# Nanobody design against an actinomycete glucanohydrolase

The target was 1,4-alpha-D-glucan glucanohydrolase from Actinomycetes, possibly a single domain of it.

Target sequence: MASVIANMVGFHNSVGGTSVTDWWDNGNDAIAFGRGDKGYLILNDEGSALSGRSFHTSLPAGVYCDVFHGDYSPGGCTGPTYTVDSSGWFRADVAPQDGLALHAGAKVS

Starting nanobody, numbered sequentially rather than by an antibody scheme: QVQLQESGGGLVQAGGSLRLSCAASGSISSDDAFGWYRQAPGKQREFVAISFPKHRMLAGSVKGRFTISRDNAKNTVYLQMNSLEPEDTAVYYCNVFTDDEKYWGQGTQVTVSA

All structures and outcomes here were computed, and none was checked by experiment.

## 1. E101G

E101G, in CDR3, raised predicted affinity sharply and gave a new incumbent. Glu101 had only grazed target His103, whereas Gly101 formed a backbone hydrogen bond to it. Glycine's flexibility probably let the loop approach this strand, outweighing a lost salt bridge between binder Arg45 and target Asp71.

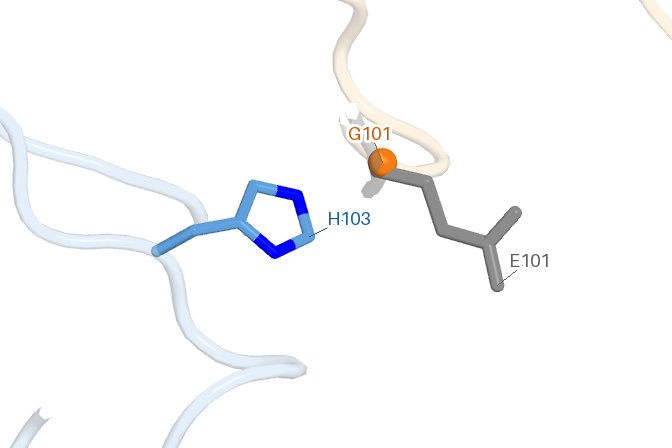
E101G beside target His103, with the old side chain gray, the new one orange and target residues blue. Only one of the repeated predictions is pictured each time, with dashes for its possible hydrogen bonds; some don't hold up in repeat predictions, and the text doesn't count them.

## 2. T98I

The CDR3 mutation T98I ranked far worse than the incumbent and was dropped. Thr98 had made only marginal contact with target His103, yet with isoleucine the nanobody could not be placed reliably. The contacts did not explain so large a loss.

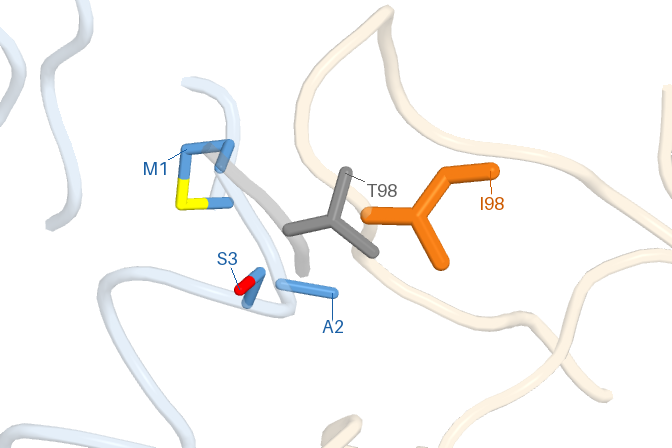
T98I with target Met1, Ala2 and Ser3.

## 3. P53G

With P53G in CDR2, predicted affinity increased, and the mutation was kept. Pro53 had brushed target Ser14, and glycine had no lasting partner, so the benefit was probably indirect, from a freer loop. Binder Phe52 traded target Leu41 and Leu43 for Ile31, while binder Phe97 gained target Ala101.

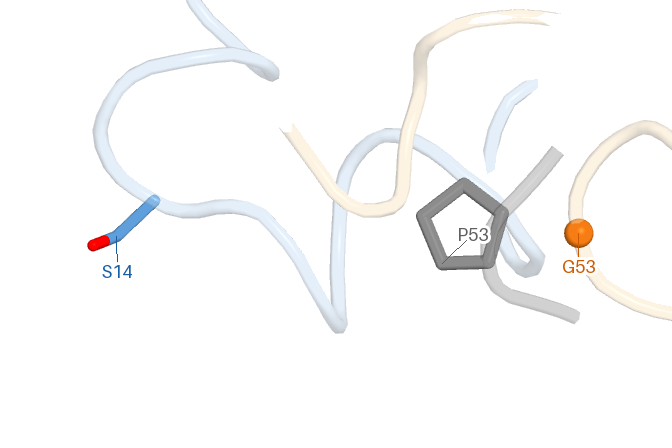
P53G near target Ser14.

## 4. K102L

K102L, in CDR3, was predicted to be harmful and was discarded. Lys102 had hydrogen-bonded to the backbone of target Val67 and Gly70 and formed a salt bridge with Asp71. Leucine lay against target Val67 and His103, with a backbone hydrogen bond to the latter, but this apparently could not replace the charged amine's interactions.

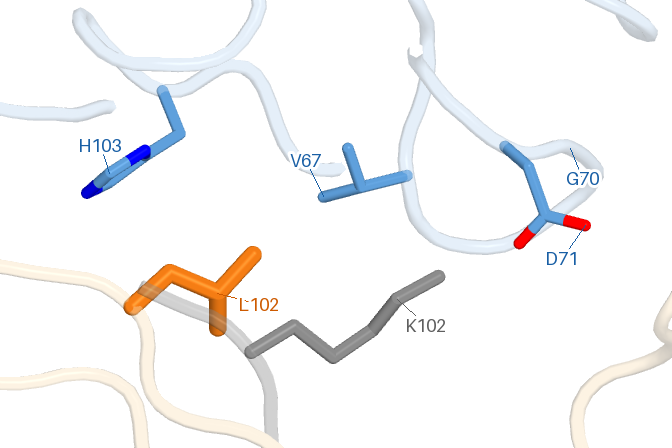
K102L among target Val67, Gly70, Asp71 and His103.

## 5. S29H/M57Y

The S29H/M57Y candidate ranked far worse, and the incumbent stayed. No dependable pose emerged. Ser29 in CDR1 had lacked a stable partner, while Met57 in CDR2 had nestled among target Leu43, Asn44, Asp45, Gln97 and Asp98. A rigid ring may fit there less well than flexible methionine, although neither mutation was tested alone.

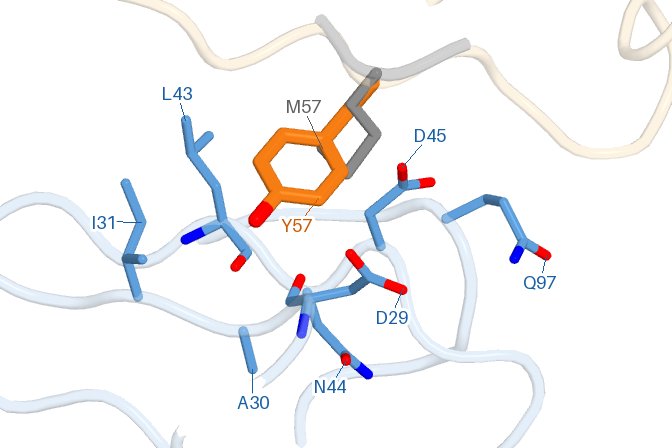
M57Y laid onto the earlier design's pose, with target Leu43, Asn44, Asp45 and Gln97.

## 6. A59L

A59L, in CDR2, left predicted affinity about unchanged and was not adopted. Alanine and leucine both merely skimmed target Gln97, suggesting that the extra hydrophobic bulk found nothing to bury itself against.

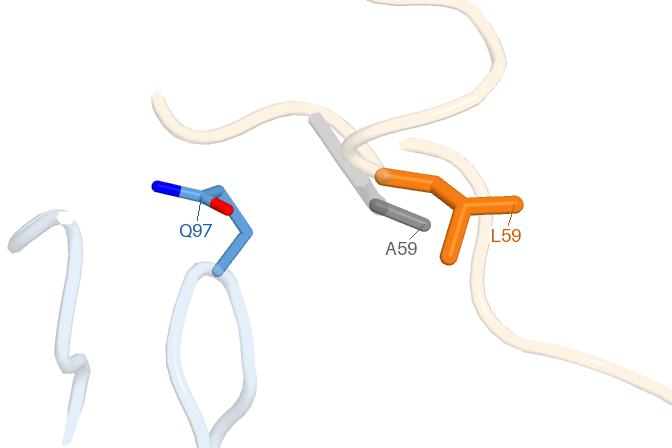
A59L beside target Gln97.

## 7. D31N

Predicted affinity rose with D31N in CDR1, and this candidate became the incumbent. Asn31 kept the backbone hydrogen bond to target Arg35, added a hydrogen bond to the target's Thr18 backbone and leaned against Val20. The pose shifted, and binder Asp99 also engaged target Thr18, so the gain may have come partly from repositioning.

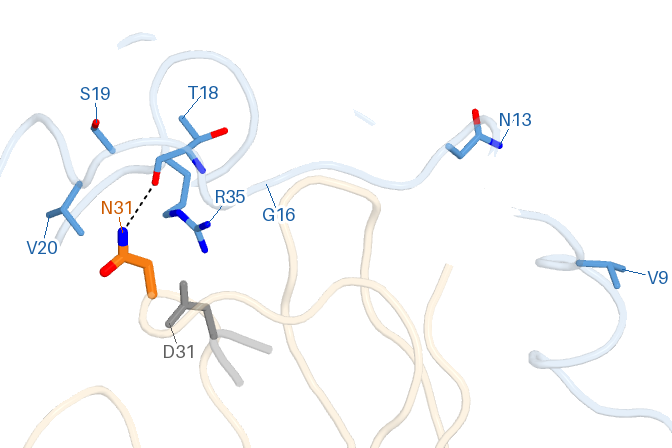
D31N with target Thr18, Ser19, Val20 and Arg35.

## 8. N31D/F52Y

N31D/F52Y ranked worse and was rejected. The pose moved, Asp31 retained only the bond to target Arg35, and binder Asp99 let go of target Thr18. In CDR2, Phe52 had touched target Trp23 and Phe33, but the more polar tyrosine reached only Phe33. Either mutation could have been responsible.

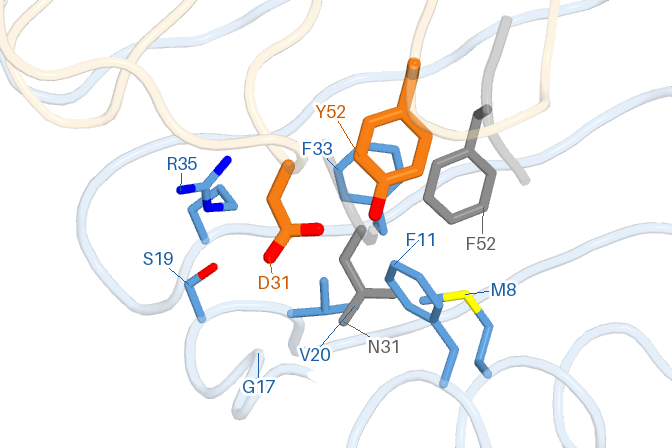
N31D/F52Y with target Val20, Phe33 and Arg35.

## 9. K102I

Predicted affinity fell steeply with K102I, so lysine stayed. Isoleucine rested on target Val67 and His103 but could not reproduce lysine's hydrogen bonds or its salt bridge to target Asp71. The pose also shifted, and binder Asn31, Tyr37 and Asp99 lost hydrogen bonds to the target backbone, which may have deepened the loss.

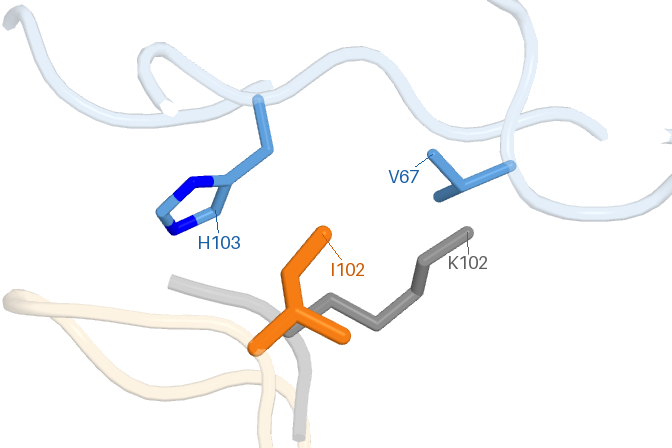
K102I with target Val67 and His103, the old binder laid onto the new pose.

## 10. D32Q

D32Q, in CDR1, decreased predicted affinity and was not kept. Asp32 had formed a salt bridge with target Arg35, while neutral glutamine found no consistent partner. The pose changed too, suggesting that the charge pair helped hold the loop in place.

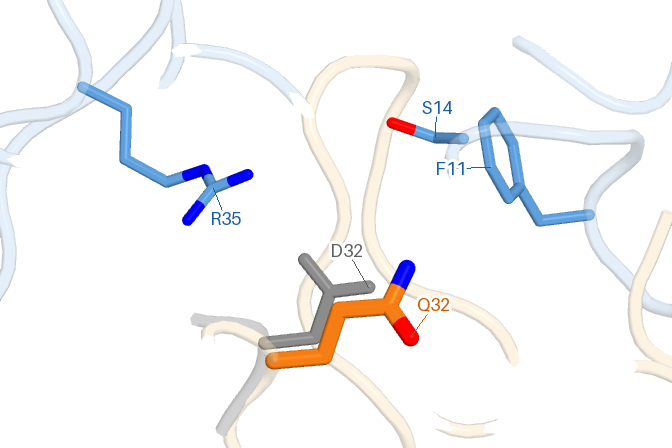
D32Q near target Phe11, Ser14 and Arg35.

## 11. H55F/D99T

H55F/D99T ranked better, and both mutations were carried forward. In CDR2, His55 had contacted only target Ile31, whereas Phe55 also covered Asp29 and Leu43, plausibly a better match for a largely hydrophobic patch. In CDR3, Thr99 gave up aspartate's salt bridge to target Arg35 and hydrogen bonds to Thr18. It still sat against both residues and Lys38, and kept its backbone bond to target His103. The two mutations' contributions could not be separated.

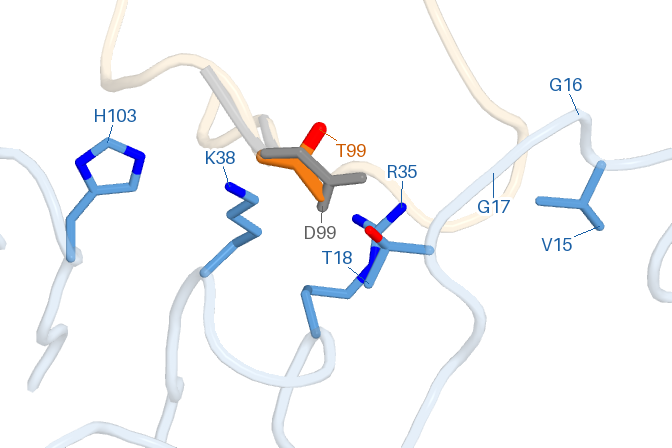
D99T among target Thr18, Arg35, Lys38 and His103.

## 12. K102N

K102N lowered predicted affinity, leaving the incumbent in place. The shorter, uncharged asparagine scarcely reached target Val67 and made none of lysine's polar contacts. Binder Arg45 took up a salt bridge with target Asp71, apparently without making up the difference.

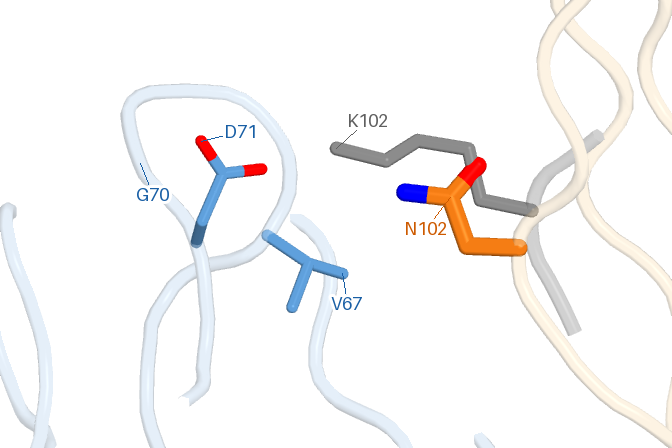
K102N with target Val67, Gly70 and Asp71.

## 13. F55L

F55L was predicted to be very harmful and was dropped. Leucine kept target Leu43 and found Val4 but lost Asp29 and Ile31, while binder Phe52 parted from target Trp23. The broad aromatic ring seemed to matter beyond hydrophobicity alone.

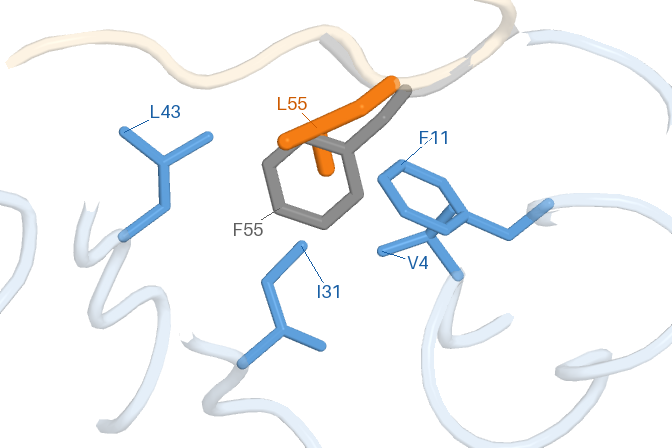
F55L with target Val4, Phe11, Ile31 and Leu43, the old binder laid onto the new pose.

## 14. F52W/T98I

Combining F52W/T98I decreased predicted affinity, and neither mutation was retained. Trp52 added target Val9 and Ile31 to phenylalanine's contacts. Ile98 had no persistent partner, however, and binder Thr99 and Gly101 lost their backbone bonds to target His103. Its earlier result made T98I the likelier cause, leaving tryptophan's own effect unknown.

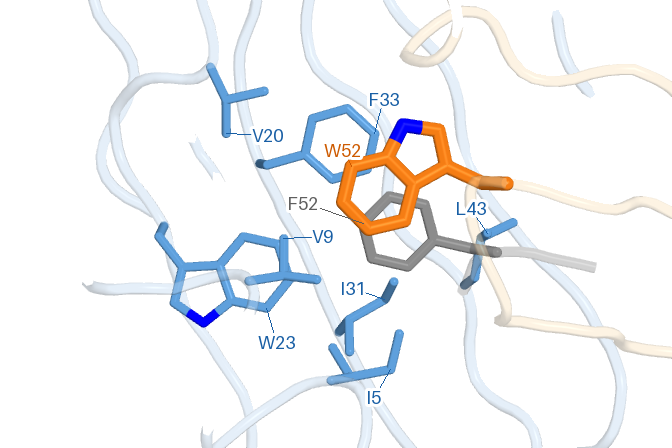
F52W among target Val9, Trp23, Ile31 and Phe33.

## 15. I50F

The candidate carrying I50F in CDR2 ranked far worse and was set aside. Ile50 had touched target Leu43, and phenylalanine reached Leu41 and Phe68 as well. Meanwhile, binder Asn31 and Asp32 lost their hold on target Arg35. The larger ring may have gained local contact by levering CDR1 away.

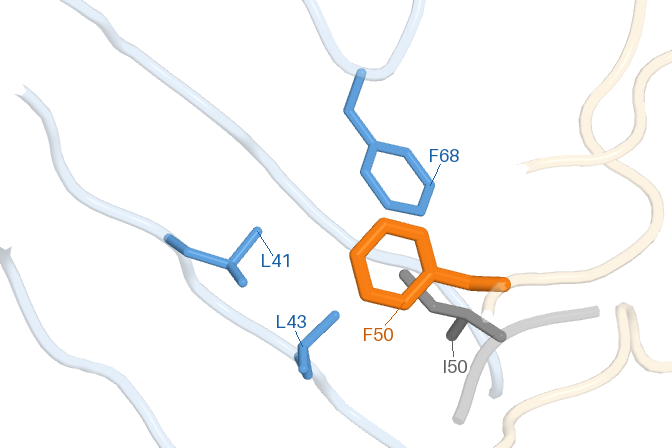
I50F with target Leu41, Leu43 and Phe68.

## 16. G101E

Predicted affinity fell with the reversion G101E, so glycine remained. Positions 99 and 101 of the binder lost their backbone bonds to target His103, although binder Asp100 gained one. Binder Lys102 also released target Gly70 and Asp71. As in the first candidate, glycine appeared to seat CDR3 better.

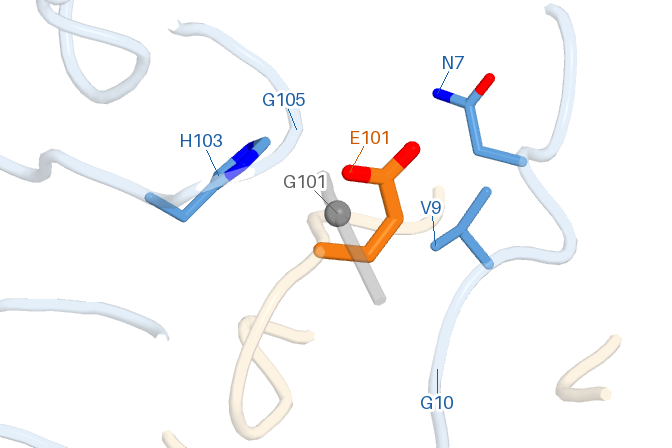
G101E near target Val9, His103 and Gly105.

## 17. N31D

On its own, N31D was predicted to be harmless, ranking about level with the incumbent, which was retained. Aspartate preserved the contacts with target Val20 and Arg35 and added a hydrogen bond to Ser19. Asparagine's earlier advantage thus seemed to depend on context, perhaps because its bond to target Thr18 had since disappeared.

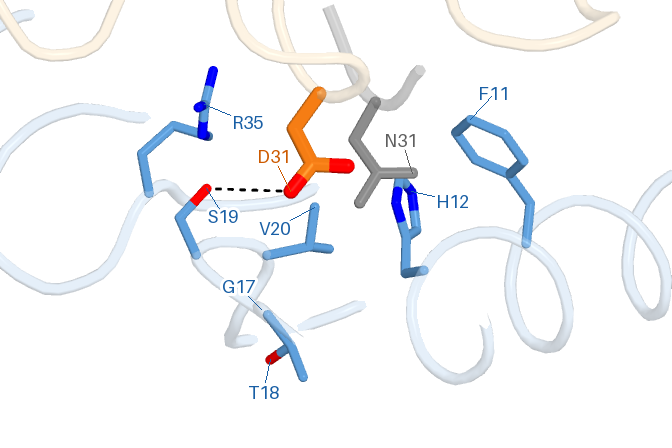
N31D with target Thr18, Ser19, Val20 and Arg35.

## 18. F52L

F52L ranked worse and was not adopted. Leucine kept target Phe33 but exchanged Trp23 for Phe11 and Leu43, and binder Asn31 slipped off target Val20. A ring probably spanned the target's Trp23 and Phe33 better than a smaller aliphatic side chain could.

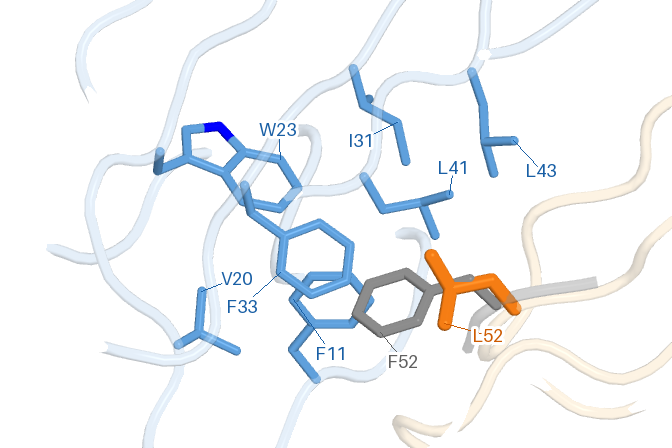
F52L among target Phe11, Trp23, Phe33 and Leu43.

## The resulting design

The best design was candidate 11, carrying D31N/P53G/H55F/D99T/E101G. It ranked far better than the starting nanobody, and its interface was predicted with confidence.

Final sequence: QVQLQESGGGLVQAGGSLRLSCAASGSISSNDAFGWYRQAPGKQREFVAISFGKFRMLAGSVKGRFTISRDNAKNTVYLQMNSLEPEDTAVYYCNVFTTDGKYWGQGTQVTVSA

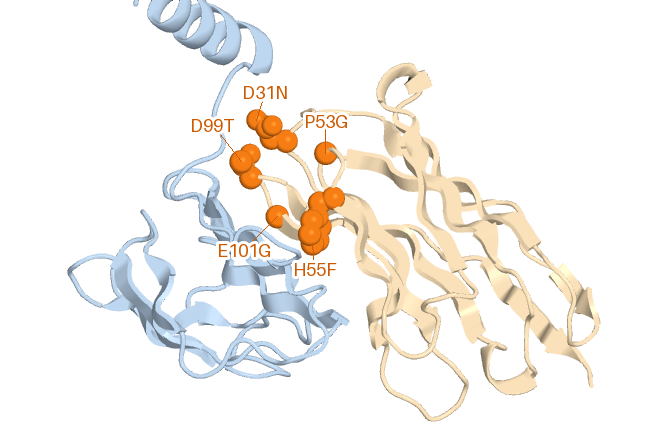
The whole final complex, with the target pale blue, the binder pale orange and side chains that differ from the start as orange spheres.

## What the predictions favored

On the target's hydrophobic strands, the predictions favored aromatic CDR2 side chains: Phe52 against target Phe33 and the nearby loop residue Trp23, and Phe55 over target Ile31 and Leu43. Binder Ile50 and Met57 completed this patch. Binder Tyr37, Phe47 and Phe97 surrounded target Phe68, and binder Lys63 paired with target Asp45, but these positions were never varied.

The favored polar anchors were an acid at binder position 32 for target Arg35, and lysine at 102 for target Asp71 and the neighboring backbone. Glycine was preferred at binder positions 53 and 101, the latter joining Thr99 in backbone bonding to target His103. Binder position 59 tolerated leucine, and in the final context position 31 accepted asparagine or aspartate.

For the binder, the predictions argued against removing the charge at 32 or 102, replacing the rings at 52 or 55 with leucine, and placing phenylalanine at 50 or isoleucine at 98. Tyrosine at 52 or 57 was also suspect, though each was tested only alongside another mutation.